# Mutations at the interface of a nanobody with ribosomal protein L22

A loop aspartate, set between an alanine and a glycine, marked a largely acidic site on the target, archaeal 60S ribosomal protein L22. A 119-residue nanobody directed at this site was altered by a script, and each round's mutation was judged against the best design so far, called the template. All structures and outcomes were computed, and none was measured experimentally.

Target sequence: MTIEVRELRDKADGETVKDLISFLEKRIDAEVKVAGREITIDEENAPSKAYLRVLIRKFLHQMELKEDFRVISSKENVFTIKERKGAREE

Starting nanobody: DVQLVESGGGLVQAGGSLRLSCAASGFSVGNFNLYWGRQAPGKGREWVSGIRGIGGTTAYASSVKGRFTISRDNAKNTLYLQMNNLKPEDTALYYCARRVPLRRRKDYWGQGTQVTVSS

A model of the two together, with the target as the first chain:
């Protein structure tokens, strides 16, 4: 399972990516690794794809980033955190 | 509404201690990256200490490391700064802040509480 975080890092910051890693580590038993612009979750003890989506959406909501980012299933076993395009910027 | 209200400042002699409090409302302190900053008269703002929401990892400016301790109480929704071995150069307006990780938005911060350290 892979999470692409390039847009999260670029449009928010690297600290937010670290927060996501910590959020996942506290809630899943699988090892969470970072490689460049991707978060990788070992398949041993990995959560289901559906549960991982719930966790990523919960993180975005908790950080008040849900209006700025969304989670898409970009490939089999890959999610991408994608910037939302808004009608206006405030 | 996000609000941060600092308290606990005052006048203290060098070598003394103070504990600052930051009462937060409109959000849970355990979910966000928070920090203390300070501003001495006629100077720019200086980052002092931070605590990460997730994981609770703390960090300190080199000038205060070993003397100051940041902590939080999630049940009281309050951030603290324990300041020990205070020095005259610690004299400043101290404020707490919530980091906003979006490049086009500013952090939230309070009005501050004055700390004055006499020699």
């Amino acid at each position: 399972m892979t999470i692409e975080v390039r847009e999260l890092r670029d449009k928010a910051d690297g600290e937010t990516v670290k927060d996501l890693i910590s959020f996942l580590e506290k809630r899943i038993d699988a090892e969470v690794k970072v490689a460049g612009r991707e978060i990788t979750i070992d398949e041993e003890n990995a959560p289901s794809k559906a549960y991982l989506r719930v966790l990523i959406r919960k993180f975005l909501h908790q950080m008040e980033l849900k209006e700025d980012f969304r989670v898409i299933s970009s490939k089999e076993n890959v999610f991408t955190i994608k910037e939302r395009k808004g009608a206006r910027e405030e | 509404d996000v609000q941060l209200v600092e308290s606990g400042g005052g006048l203290v002699q060098a070598g003394g201690s103070l504990r600052l409090s930051c009462a937060a409302s409109g959000f849970s302190v355990g979910n966000f990256n928070l920090y203390w900053g300070r501003q001495a008269p006629g100077k720019g703002r200086e980052w002092v200490s931070g605590i990460r929401g997730i994981g609770g990892t703390t960090a300190y400016a080199s000038s205060v490391k070993g003397r100051f301790t940041i902590s939080r109480d999630n049940a009281k929704n309050t951030l603290y700064l324990q300041m020990n071995n205070l020095k005259p150069e610690d004299t400043a307006l101290y404020y707490c802040a919530r980091r906003v990780p979006l490049r086009r938005r500013k952090d939230y911060w309070g009005q501050g509480t004055q700390v004055t350290v006499s020699s």

Numbering ran sequentially along each chain, without an antibody numbering scheme. In the starting model, CDR1 lay against target residues Gln62 to Glu64, CDR2 met the helix bearing Glu15 and Asp19, and CDR3 reached Asp10, Asp13, Glu64, Leu65 and Asp68.

## CDR2 and the acidic helix

In round 1, the R52Y variant was set against the starting design, and its predicted binding was inferior. Binder Arg52 had formed salt bridges with target Glu15 and Asp19 and hydrogen-bonded to the Glu15 backbone. The variant could not be placed reliably, plausibly because a neutral ring could not replace that charge pairing.

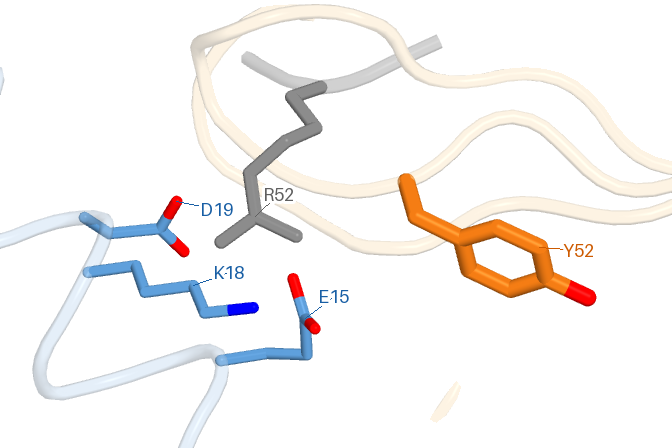
R52Y near target Glu15, Lys18 and Asp19, with the old side chain in gray, the new one in orange and target residues in blue. The close-ups each come from a single predicted structure, whose polar contacts are dashed; some don't hold up in repeat predictions, and the text doesn't count them.

## CDR3 and the target loops

Following P101R in round 2, the modelled complex was far more stable. Binder Pro101 had only grazed the target. Arg101 formed salt bridges with target Asp13 and Asp19, a main-chain hydrogen bond with Asp13 and a hydrogen bond to Thr16, and rested against Met63 and Leu65. Its long aliphatic stem and charged tip apparently suited this mixed surface, outweighing lost hydrogen bonds from binder Asn31 and Arg52. This variant became the template.

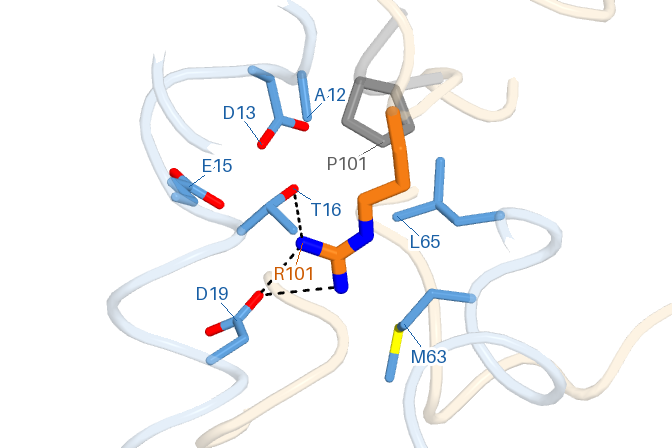
P101R among target Asp13, Thr16, Asp19, Met63 and Leu65.

In round 3, V100T left predicted binding essentially unchanged and was not retained. Threonine, like the similarly shaped valine, only brushed target Asp13. Elsewhere, binder Arg104 gained contact with target Arg88 while binder Arg101 lost its salt bridge to Asp13, with no evident net effect.

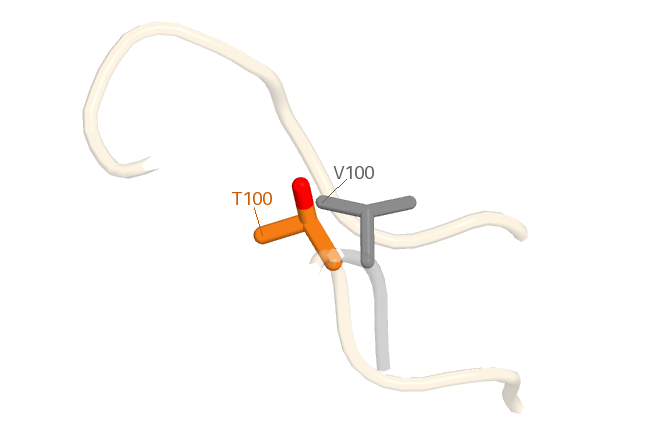
V100T, with no target residue near enough to be drawn.

R103S, in round 4, seemed to hurt predicted binding severely. Binder Arg103 had hydrogen-bonded to the backbone of target Asp10 and Ala12 and paired its own main chain with that of Lys11. Serine yielded no dependable pose, probably being too short to span this stretch, and Arg103 was kept.

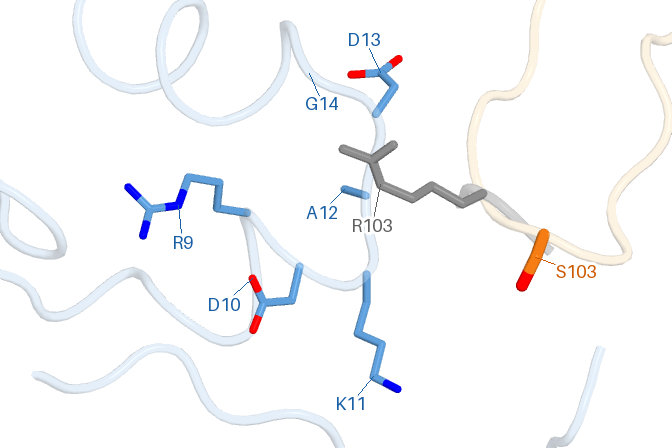
R103S laid onto the template's pose, beside target residues Arg9 to Gly14.

For R98N in round 5, computed binding moved sharply downward. The salt bridge from binder Arg98 to target Glu64 disappeared, and the shorter, neutral asparagine found no lasting contact. Binder Arg101 also lost its main-chain bond to target Asp13, suggesting that Arg98 helped to seat CDR3.

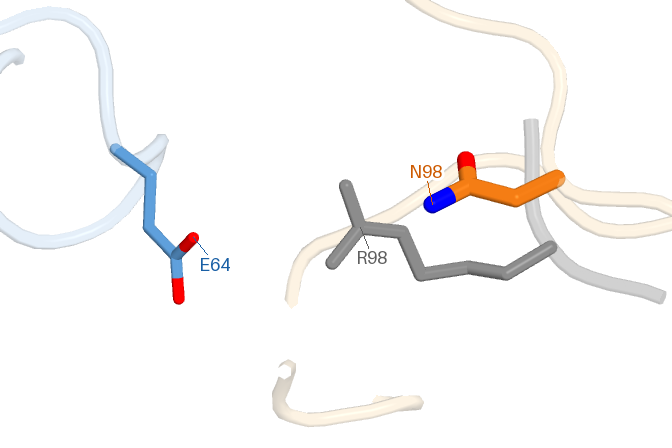
R98N beside target Glu64.

In round 6, the predicted affinity of R101W was badly compromised. The network linking binder Arg101 to target Asp13, Thr16 and Asp19 gave way to an uncertain placement of the nanobody. Tryptophan offered nonpolar bulk, but presumably lacked the charge and flexibility needed between the aspartates.

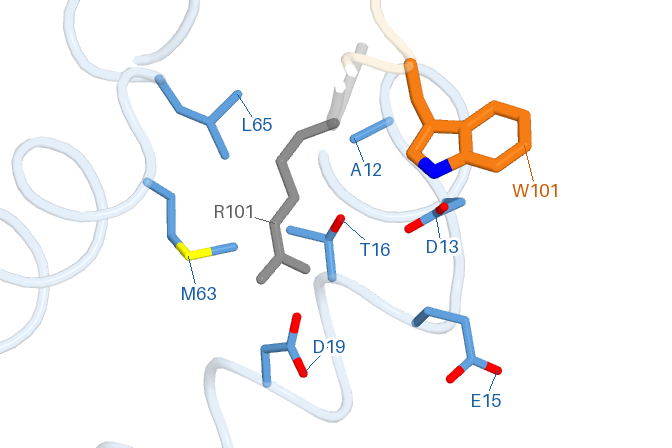
R101W among target Asp13, Thr16, Asp19, Met63 and Leu65.

## CDR1 and CDR3 across the site

The F27L variant was compared with the template in round 7, and its modelled binding was far inferior. Binder Phe27 had scarcely reached target Glu64, yet leucine left the complex without a well-defined arrangement. The contacts did not explain this; the ring may have supported the conformation of CDR1.

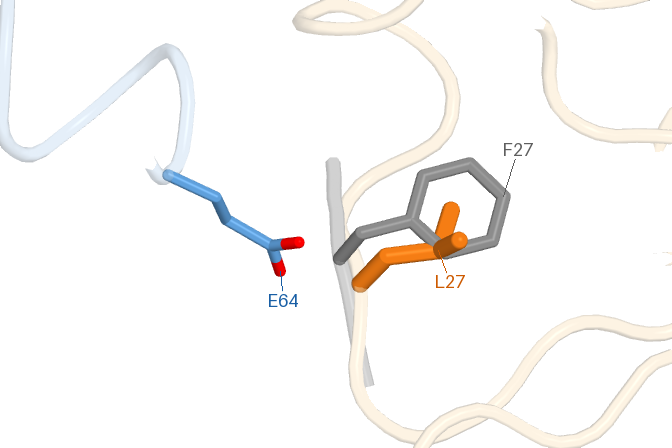
F27L near target Glu64.

After N31W in round 8, the complex was predicted to be less stable. Binder Asn31 had lain against target Met63, and tryptophan extended that contact to Gln62. However, binder Arg101 lost its salt bridge and main-chain bond to target Asp13, so the added bulk may have shifted the nanobody away from more valuable interactions.

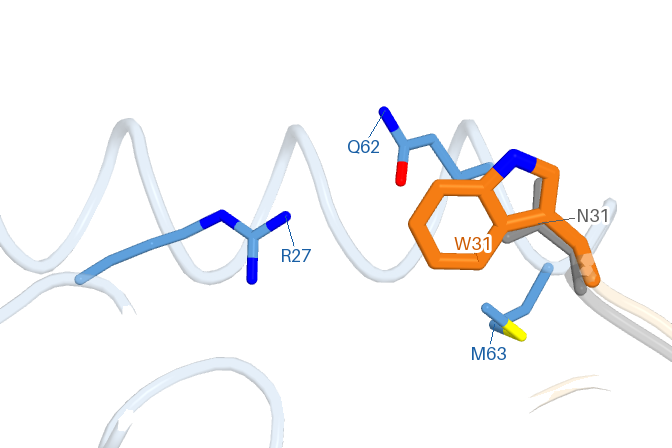
N31W beside target Arg27, Gln62 and Met63.

In round 9, R103E greatly weakened computed binding. Binder Arg103 had held the target backbone from Asp10 to Ala12, whereas glutamate produced no trustworthy pose. A carboxylate could not donate hydrogen bonds to backbone carbonyls, and was probably also repelled by target Asp10 and Asp13.

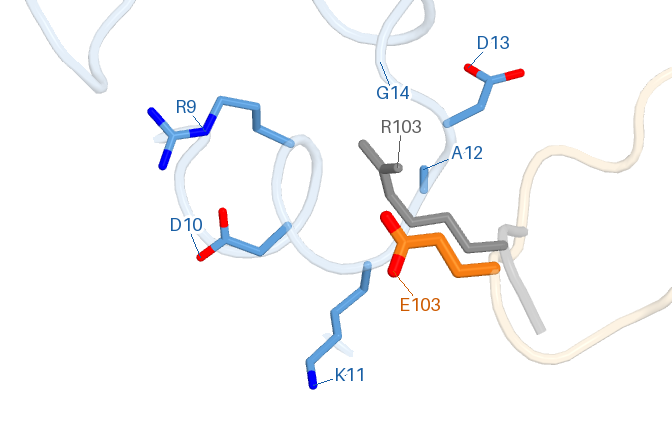
R103E beside target residues Arg9 to Gly14.

F32R, in round 10, appeared very harmful to predicted binding. Binder Phe32 had rested on target Met63 and Glu64. Arginine gained a salt bridge to Glu64 and a hydrogen bond to the Gln62 backbone, but both it and binder Asn31 lost their packing against Met63. Covering the methionine seemed to matter more than adding polar contacts.

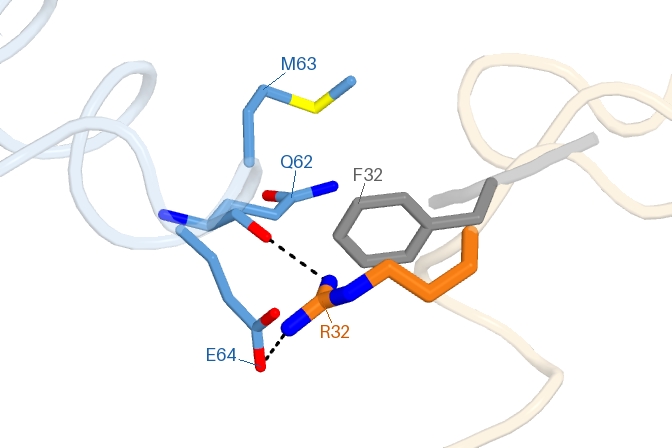
F32R beside target Gln62, Met63 and Glu64.

## Positions bordering target Asp13 and Glu15

With V100N in round 11, the direction of computed binding was upward. Asparagine, like valine, hardly met target Asp13, but binder Arg52 now packed against target Glu15, and binder Leu102 against target Lys11. Since threonine had made no clear difference, the benefit may have come indirectly, through a loop adjustment allowed by removing the β-branch. The template became P101R+V100N.

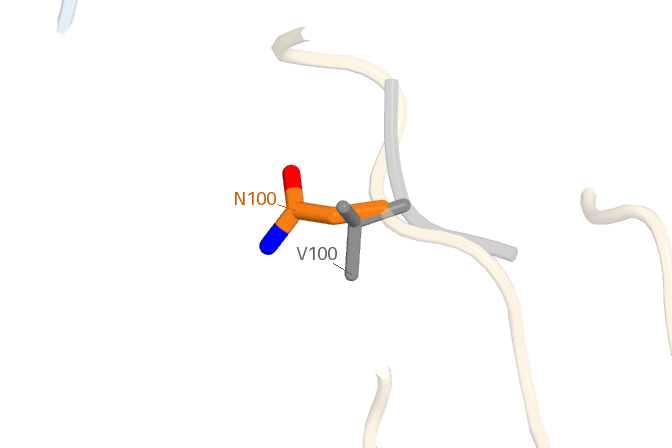
V100N, with no target residue within drawing distance.

In round 12, N33S was classed as improved in predicted affinity. Binder Asn33 had hydrogen-bonded to target Glu15, which serine only skimmed. In exchange, binder Ile54 gained a backbone hydrogen bond to target Asp19, and binder Arg101 packed against target Thr16. The smaller side chain perhaps let the helix settle closer, and N33S was carried forward.

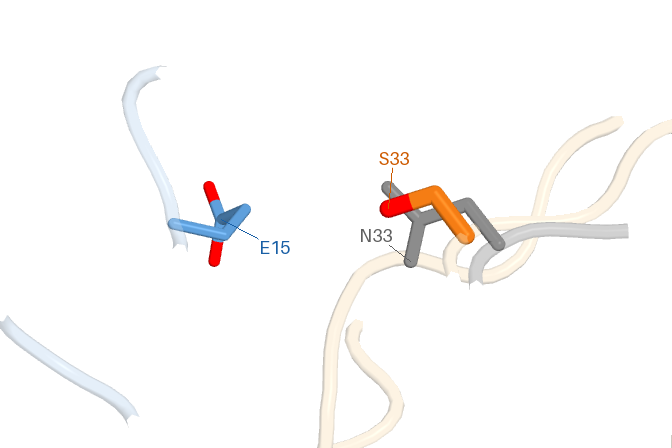
N33S beside target Glu15.

## The middle of CDR3

Set against this template in round 13, R103N was inferior in modelled binding. Binder Arg103 had by now hydrogen-bonded to the target backbone from Arg9 to Ala12. Asparagine preserved the bonds to Asp10 and Lys11 but not those to Arg9 and Ala12, and binder Arg101 lost its hold on target Asp13. The amide thus seemed a partial substitute for arginine's longer, charged donor group.

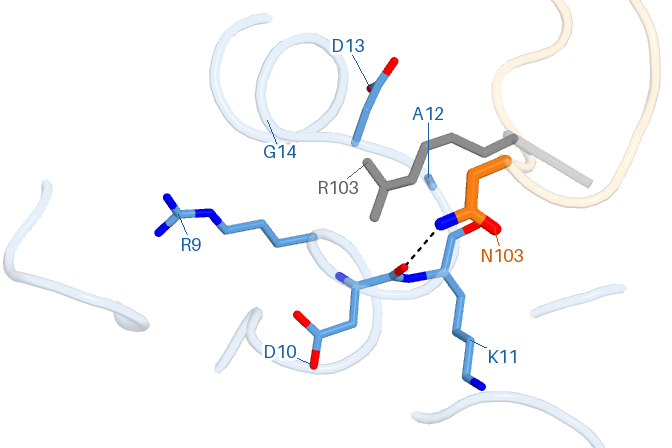
R103N beside target residues Arg9 to Gly14.

Following the reversion R101P in round 14, the computed complex was far less stable. Proline made only glancing contact where binder Arg101 had engaged target Asp13, Thr16, Asp19, Met63 and Leu65. Binder Arg52 recovered a salt bridge to target Asp19, but neither this nor the retained V100N+N33S compensated.

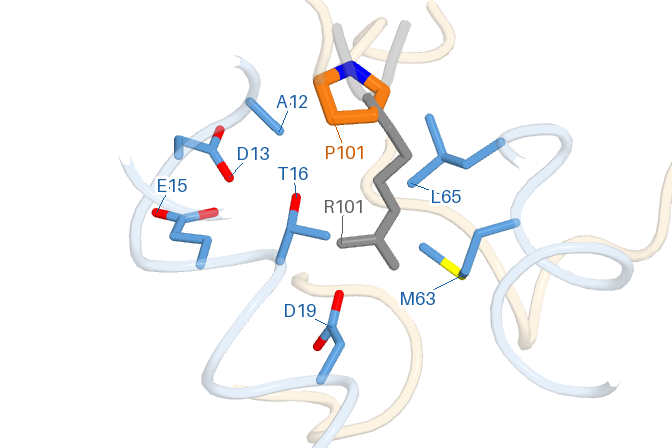
R101P among target Asp13, Thr16, Asp19, Met63 and Leu65.

## The flanks of CDR1

In round 15, S33W weakened predicted binding. Binder Ser33 had lightly touched target Glu15, whereas tryptophan made no persistent contact, and binder Arg101 no longer packed against target Thr16. This agreed with the inference that a small residue at binder position 33 left room for its neighbors to engage.

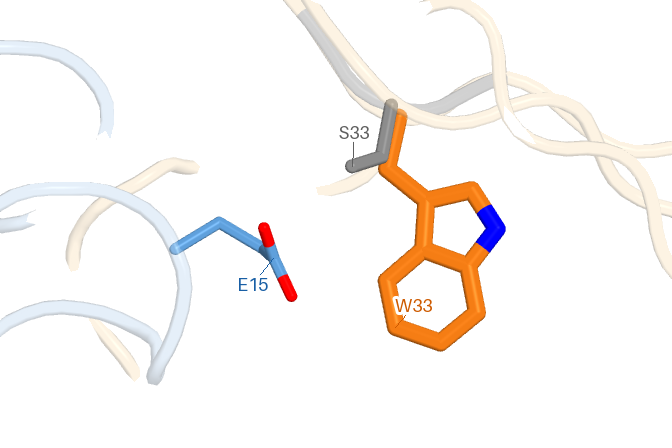
S33W beside target Glu15.

G26R, in round 16, seemed to damage modelled binding heavily. Arginine, like glycine, made only marginal contact with target Glu64. Farther away, binder Ile54 lost its hydrogen bond to target Asp19, and binder Arg101 and Leu102 lost packing against target Thr16 and Lys11, respectively. Local contacts offered no explanation, although glycine may have permitted a backbone shape that arginine disfavored.

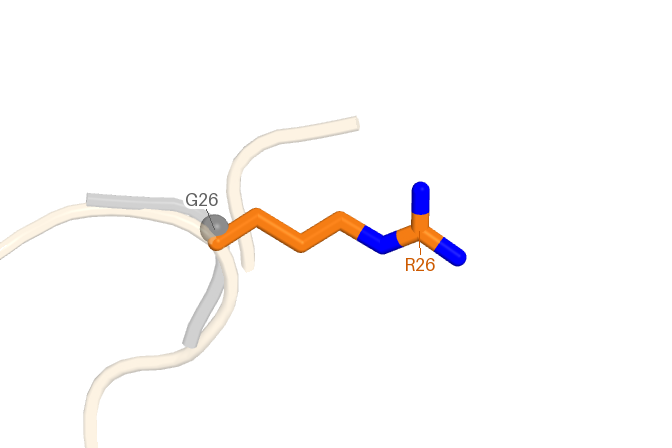
G26R, with no target residue close enough to be shown.

## The interface as a whole

The best design was N33S+V100N+P101R. It was predicted to bind far better than the starting nanobody, and its interface was modelled with confidence.

Final nanobody: DVQLVESGGGLVQAGGSLRLSCAASGFSVGNFSLYWGRQAPGKGREWVSGIRGIGGTTAYASSVKGRFTISRDNAKNTLYLQMNNLKPEDTALYYCARRNRLRRRKDYWGQGTQVTVSS

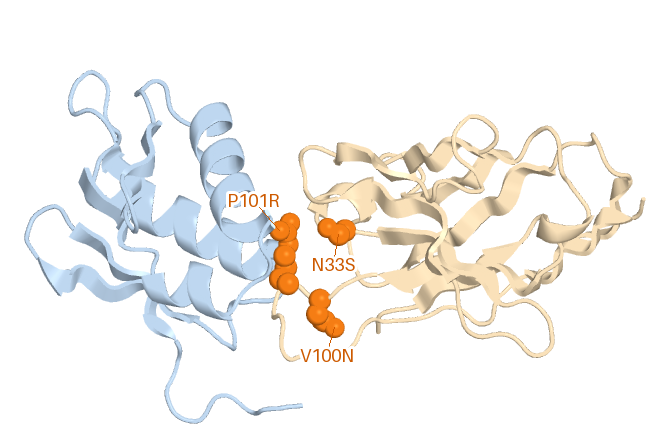
The whole final complex, with the target in pale blue, the binder in pale orange and the side chains that differ from the start as orange spheres.

The predictions favored a binder that met this acidic site with well-placed arginines. Binder Arg101 bridged target Asp13 and Asp19, binder Arg103 held the target backbone from Arg9 to Ala12, and binder Arg98 paired with target Glu64. Arginine was also preferred to tyrosine at binder position 52. Binder Phe32 supplied nonpolar cover for target Met63. Among untested binder positions, Ile54 and Leu102 added packing, while Arg104 and Arg105 formed salt bridges with target Asp68.

Around these contacts, the predictions favored a small serine at binder position 33, asparagine at 100, and retention of Gly26 and Phe27, although none made much direct contact. They disfavored tryptophan at 31, 33 or 101, shorter or acidic replacements for the key arginines, and new arginines at 26 or 32, even where a salt bridge was gained.